Editing a minibinder against a phage tail assembly chaperone

The target is the phage tail assembly chaperone protein (TAC) from Amphritea atlantica, possibly a single domain of it.

Target sequence: MPLFDPKKTRLGKPVKKSFMGADVYILTGLNALQGIRFHEELAALDDKAEDFKVRYDAAVVKHRVVNAKGEPLYSDTVDELAKNHDSKLISQLCTVVLSAMDAPHQVGDAVKN

Starting binder, the first template: MISAYAAFLASSGDEEARKRLLKLMRAGMRYLHGRFPDAPIEYLLEAVFKNFGIDPEENRDLYEELRREFEEDLRRQ

Here is the predicted structure of the unmutated complex.
């Protein structure tokens, strides 16, 4: 009977992606503290608000996009990202995150027959 | 790679913790449905479970409850 390998519980490395001609790194898995902070951020969103999608995009980017050292790329709050950053660009970066996580990408996708 | 918080809530047996998790996951379903309106609901469910780090095969009761609640949400629209 084999012993359990403790390395099996380690998080994988951030996934390197390209965005606007630069490298970004995506956390496809979160450690416990990161997960709590992300889920608390999502719980604070009003899913009936007109800006729900914009703020959800911002939350995903804030909590999952890191630099090469694994540090958050954005120090902004979700409110600041929603107010002070180009929402189309944040949405596009969020799409990069979701793609790295193998989320469905059927909107505007013509490759699926 | 599983979020420890989400996995804990899913397995805790605490009814209030489970309700909070369901509310969060329903909001995620609404978000993904808005982003991918043509995607089958099953694809959205798989994506939400992955986003929260929860294995849907190990959590079939949660999966079916989320599906049922989201289908109700769509009917109310």
């Amino acid at each position: 009977m084999p012993l359990f390998d403790p390395k099996k519980t380690r998080l994988g490395k951030p996934v390197k992606k390209s965005f606007m001609g630069a490298d970004v790194y995506i956390l496809t898995g979160l450690n416990a503290l990161q997960g709590i902070r992300f889920h608390e951020e999502l719980a604070a969103l009003d899913d009936k608000a007109e800006d729900f999608k914009v703020r959800y995009d911002a939350a995903v980017v804030k909590h999952r996009v890191v630099n090469a050292k694994g540090e958050p790329l954005y120090s902004d709050t979700v409110d600041e990202l929603a107010k002070n950053h180009d929402s189309k660009l944040i949405s596009q970066l969020c799409t990069v995150v979701l793609s790295a996580m193998d989320a469905p990408h059927q909107v505007g996708d013509a490759v699926k027959n | 790679m599983i979020s420890a918080y989400a996995a804990f809530l899913a397995s805790s047996g605490d009814e209030e913790a489970r309700k909070r998790l369901l509310k969060l996951m329903r909001a995620g379903m609404r978000y993904l449905h808005g982003r991918f309106p043509d995607a089958p609901i099953e694809y959205l469910l798989e994506a939400v479970f992955k986003n929260f780090g929860i294995d849907p095969e190990e959590n079939r009761d949660l999966y079916e409850e989320l599906r049922r609640e989201f289908e109700e949400d769509l009917r109310r629209q």

Every structure here is a prediction, and effects on binding are judged from computed interface scores rather than measured.

Binder L24, in helix 2, rests against target A43. What follows from L to N at position 24?

The score is about level, and the template stays. Asparagine still meets target A43, suggesting that a neutral side chain of similar size can stand in for leucine.

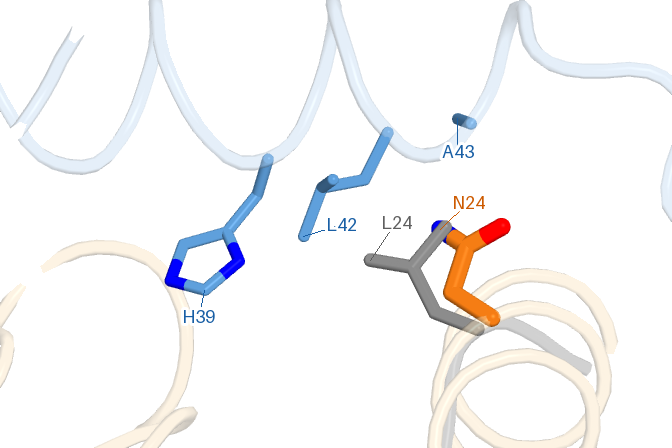
L to N at position 24, with the old side chain gray, the new one orange, and target H39, L42 and A43 blue. In every panel, a dashed line is a polar contact in that particular model; the text goes by what most predictions agree on, which may be fewer bonds.

Binder R30 lies against target D47 and hydrogen bonds to its backbone, while binder F36, in a loop, contacts target L98, P104 and H105. How does a round of R to L at position 30 and F to Y at position 36 fare?

Predicted stability hardly changes, and neither edit is kept. In a shifted pose, leucine touches target D47 without the hydrogen bond, and tyrosine only grazes target L98. A new salt bridge from binder R26 to target D47 may offset the losses.

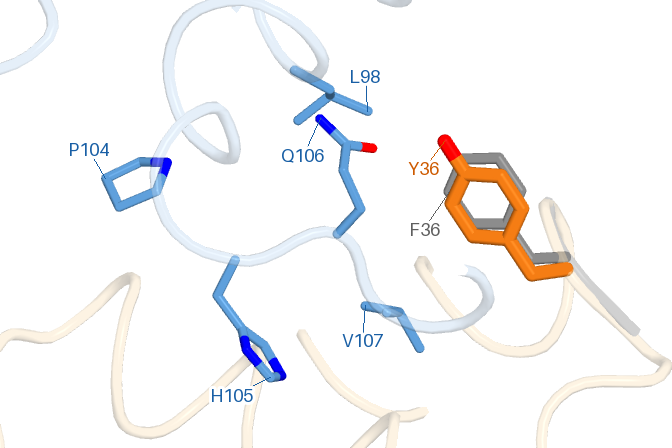
F to Y at position 36, near target L98, P104 and H105.

Binder L24 touches target A43, and binder F52, in helix 3, touches target H39. What comes of L to D at position 24 with F to L at position 52?

The pair is predicted to destabilize the complex and is dropped. The binder moves, with aspartate still against target A43 and leucine finding no steady partner. Either a charge beside a nonpolar surface or the lost aromatic contact could be responsible.

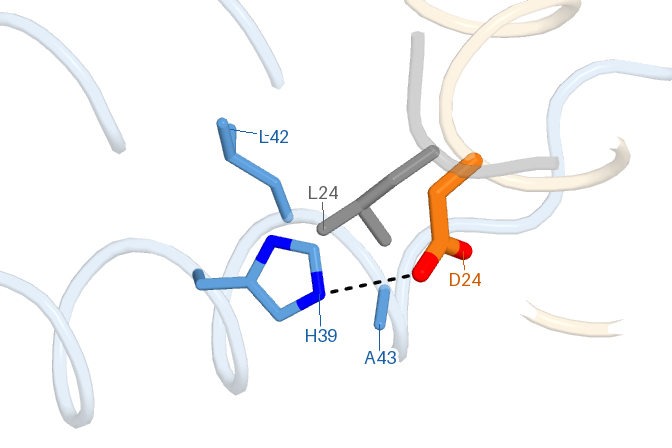
L to D at position 24, near target H39, L42 and A43.

Binder R35, in helix 2, forms a salt bridge with target D57, hydrogen bonds to target S91 and T95, and leans on target C94 and L98, despite the nearby positive charge of target K53. What does R to H at position 35 do?

This variant is far inferior by the score and is discarded. It cannot be placed reliably on the target. Histidine, shorter and mostly uncharged, probably cannot reproduce arginine's polar network.

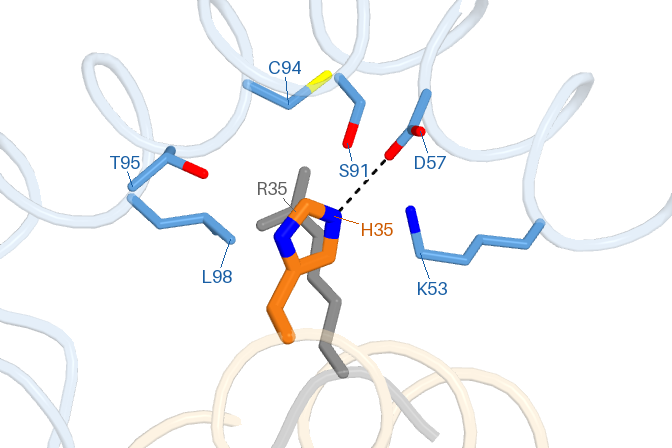
R to H at position 35, with target D57, S91 and T95.

What about R to D at position 30, where the binder's arginine contacts target D47 and bonds to its backbone?

The edit is predicted to destabilize the complex greatly, so the template stands. No dependable pose emerges. Since leucine is tolerated here in a paired edit, repulsion from target D47 seems a likelier cause than the missing hydrogen bond alone.

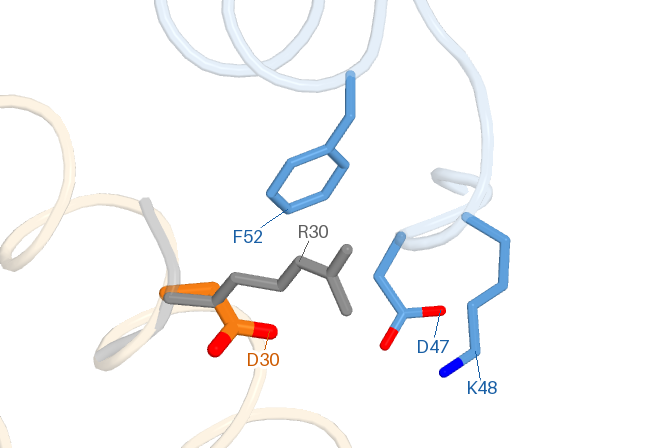
R to D at position 30, with target D47, K48 and F52.

How does the design respond to L to W at position 24, replacing the leucine that sits on target A43?

By the score it is far inferior, and leucine stays. Tryptophan reaches target H39 as well as A43, but the binder shifts: its A4 leaves target A32, and its Y31 no longer nestles against target F52 and D57. The large ring probably disturbs the fit of the surrounding interface.

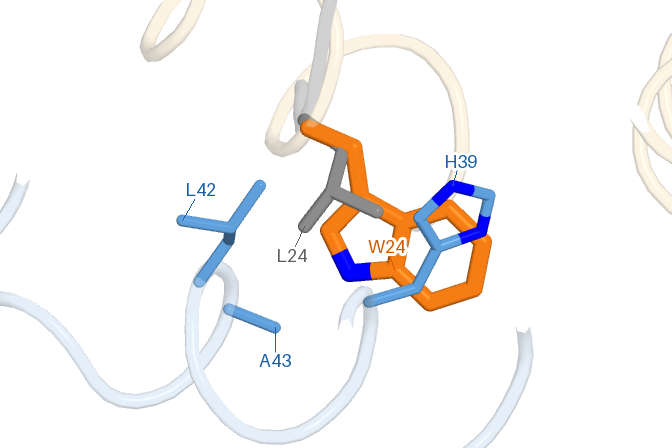
L to W at position 24, beside target H39, L42 and A43.

Binder G34, in helix 2, has no steady contact with the target. What is the effect of G to L at position 34?

It is predicted to stabilize the complex, and this design becomes the template. Leucine settles against target F52 and K53, and in the shifted pose binder A27 and R30 also reach target F52. Covering that ring plausibly outweighs the hydrogen bonds lost from binder helix 3 to target M101 and R64. Leucine also favors a helix more than glycine does, which may help.

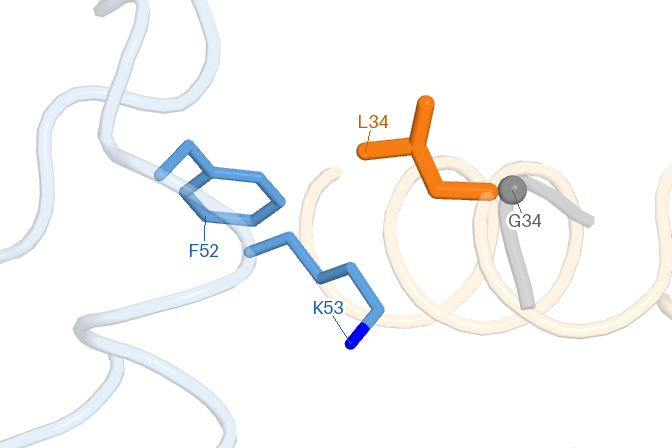
G to L at position 34, beside target F52 and K53.

In this template, binder R35 still bonds to target D57, S91 and T95 and lies along target C94 and L98. How does R to F at position 35 compare?

The result is inferior by the score, so arginine remains. The pose changes, phenylalanine merely brushes target K53, and binder L34 loses target F52. Like histidine, this ring seems a poor substitute for a long, charged hydrogen bond donor.

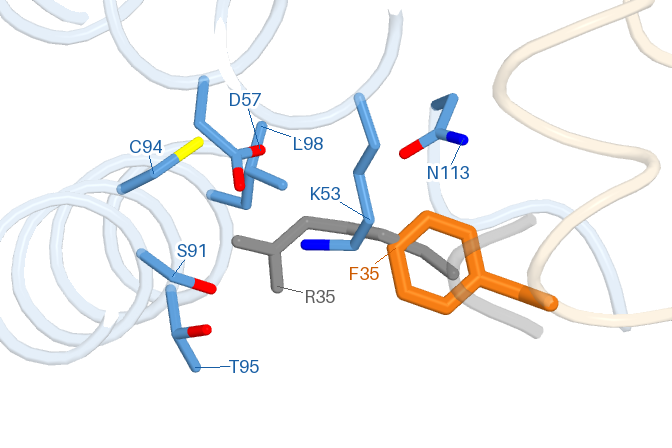
R to F at position 35, with target K53, D57, S91 and T95.

Binder G28 makes only glancing contact with target Y56, and binder F36 now rests on target V107 and G108. What happens with G to K at position 28 and F to N at position 36?

Superior by the score, this design is the new template. Lysine only skims target Y56 and N113, and asparagine has no steady partner, so their own contacts explain little. The binder resettles, however, and its K23 meets target A43 and hydrogen bonds to the backbone of target L45. That repositioning may underlie the gain, though neither edit can be credited separately.

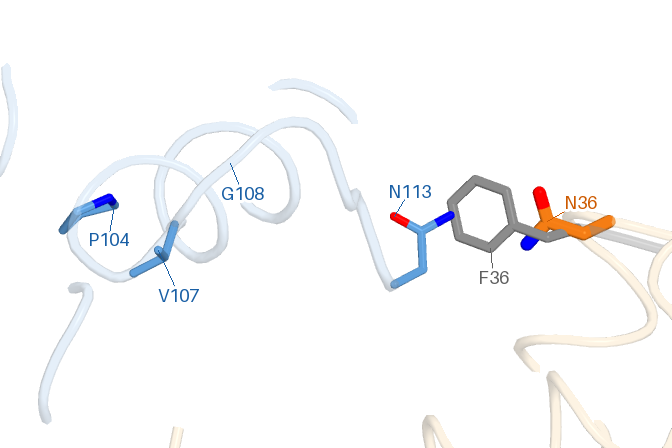
F to N at position 36, near target P104, V107 and G108.

Binder S3, in a loop, lightly touches target H39. Does S to D at position 3 alter the prediction?

The design scores about the same and is not adopted. Aspartate makes fuller contact with target H39, but the pose shifts and binder R35 parts from target C94. The gain and loss may cancel.

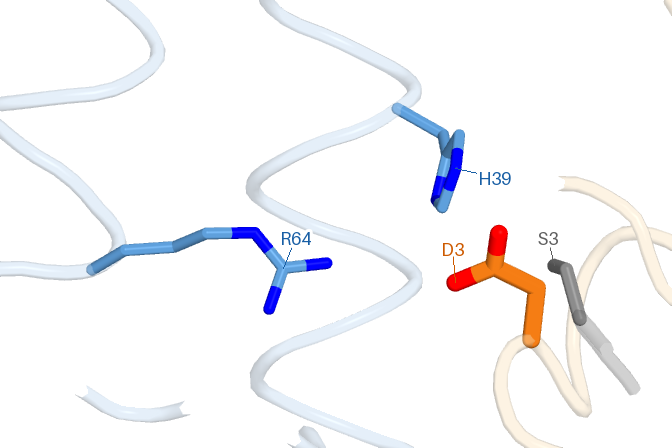
S to D at position 3, with target H39 and R64.

Binder Y43, in helix 3, has no consistent target partner in this template. What results from Y to D at position 43?

Predicted stability is essentially unchanged, and the template is retained. Aspartate finds no partner either, which probably explains why so different a side chain matters so little.

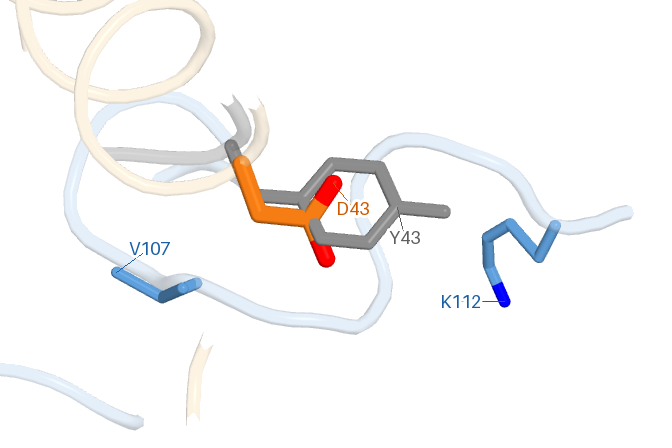
Y to D at position 43, with target V107 and K112.

Binder A27 sits against target F52, while binder A47 makes no lasting contact. How does a round of A to I at position 27 and A to I at position 47 turn out?

Together they are predicted to destabilize the complex, and both are set aside. Binder I27 touches target A43, D47, F52 and Y56, while binder I47 stays unengaged. Binder R35 loses its salt bridge to target D57, and binder K23 its hydrogen bond to target L45. Extra bulk at position 27 may disrupt these polar links.

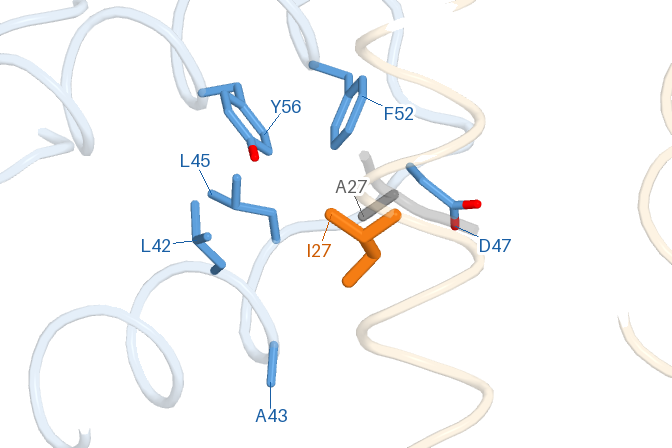
A to I at position 27, among target A43, D47, F52 and Y56.

Neither Y43 nor A47 of the binder steadily engages the target. What if Y to D at position 43 is combined with A to I at position 47?

The score holds about even, and the template is unchanged. Neither new residue gains a steady contact. Tolerance of isoleucine at position 47 points to position 27 as the likely cause of the previous round's loss.

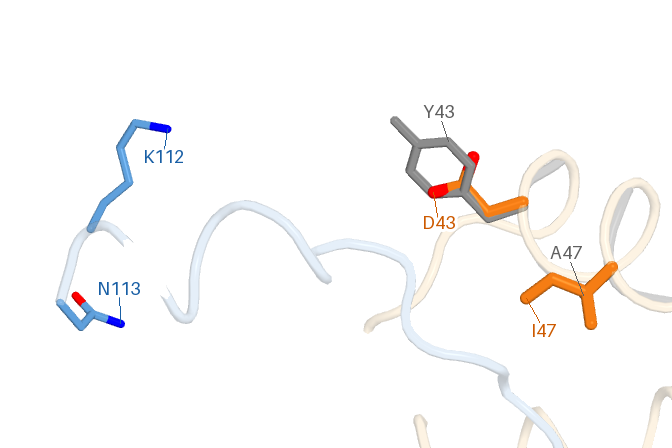
Y to D at position 43 and A to I at position 47, with target K112 and N113.

Binder K23 contacts target A43 and bonds to the backbone of target L45. Where does K to F at position 23 leave the design?

It roughly ties with the template, which keeps lysine. Phenylalanine preserves the contact with target A43 but not the hydrogen bond, suggesting that this bond is dispensable.

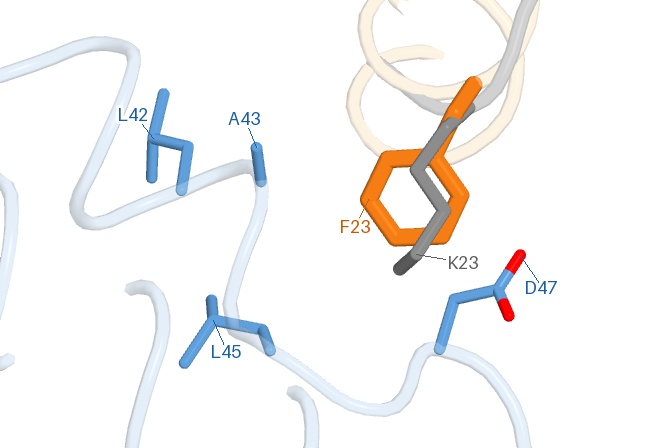
K to F at position 23, beside target A43 and L45.

Binder D73, in helix 4, just grazes target K48. What does D to E at position 73 bring?

No real change is predicted, so aspartate stays. Glutamate carries the same charge and meets target K48 just as faintly, so its extra length apparently adds little.

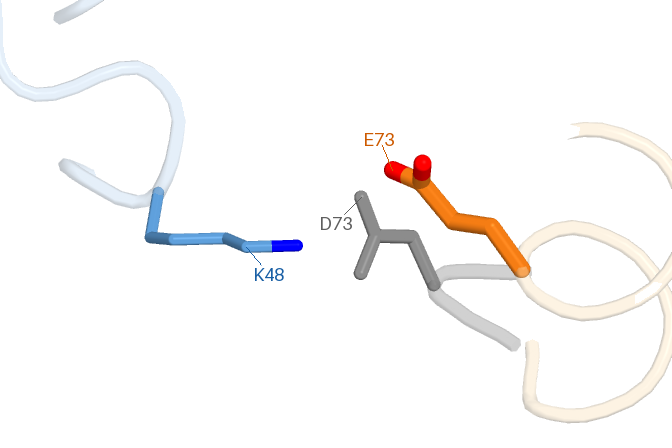
D to E at position 73, with target K48.

Binder R30 contacts target D47 and F52 and bonds to the backbone of the former. Binder Y31 lies among target F52, K53, Y56 and D57, hydrogen bonding to the last. What follows from R to D at position 30 with Y to A at position 31?

The pair is predicted to destabilize the complex severely and is rejected. No trustworthy pose results. Removing the tyrosine ring is plausibly costly, but aspartate at position 30 already causes a large loss alone in an earlier template, so alanine's share is unknown.

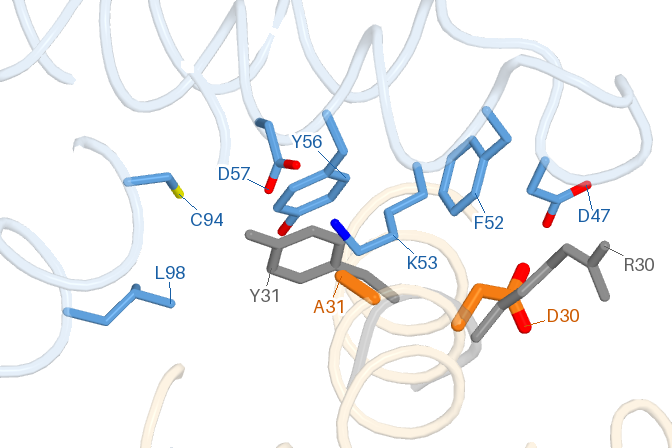
Y to A at position 31 and R to D at position 30, laid onto the template's pose, with target D47, F52, Y56 and D57.

The best design overall carries G to K at position 28, G to L at position 34 and F to N at position 36. It is far superior to the start by the score, and its interface is confidently predicted.

Final sequence: MISAYAAFLASSGDEEARKRLLKLMRAKMRYLHLRNPDAPIEYLLEAVFKNFGIDPEENRDLYEELRREFEEDLRRQ

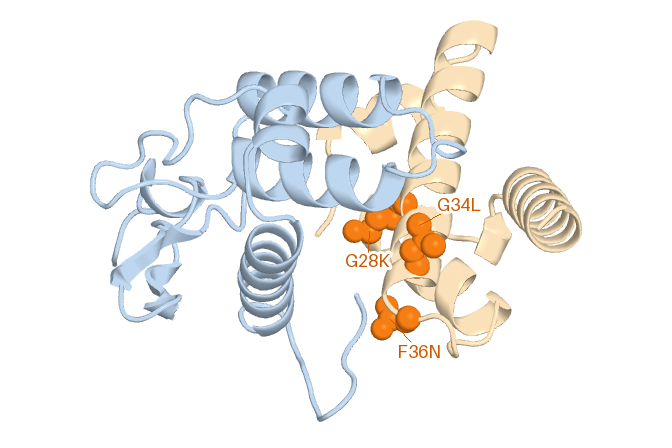
The whole final complex, with the target pale blue, the binder pale orange, and side chains that differ from the start as orange spheres.

The predictions favor an interface carried mainly by binder helix 2. Position 35 suits arginine, which reaches target D57, S91 and T95. Target F52 is covered by a small alanine at binder position 27, arginine at 30, tyrosine at 31 and a nonpolar leucine at 34, although the tyrosine is never tested alone. Position 24 suits a medium, uncharged side chain against target H39, L42 and A43. Binder R20 and R26 add salt bridges to target E40 and D47, respectively, and binder Y5 meets target I36, H39 and E40, but no round probes these three.

The predictions disfavor histidine or phenylalanine at binder position 35, aspartate at 30 and tryptophan at 24. Paired edits also caution, less firmly, against aspartate at 24 and added bulk at 27, while positions 3, 23, 43, 47 and 73 tolerate the edits tried. Added contact appears most useful when it covers target F52 while preserving the bonds from binder Y31 and R35 to target D57.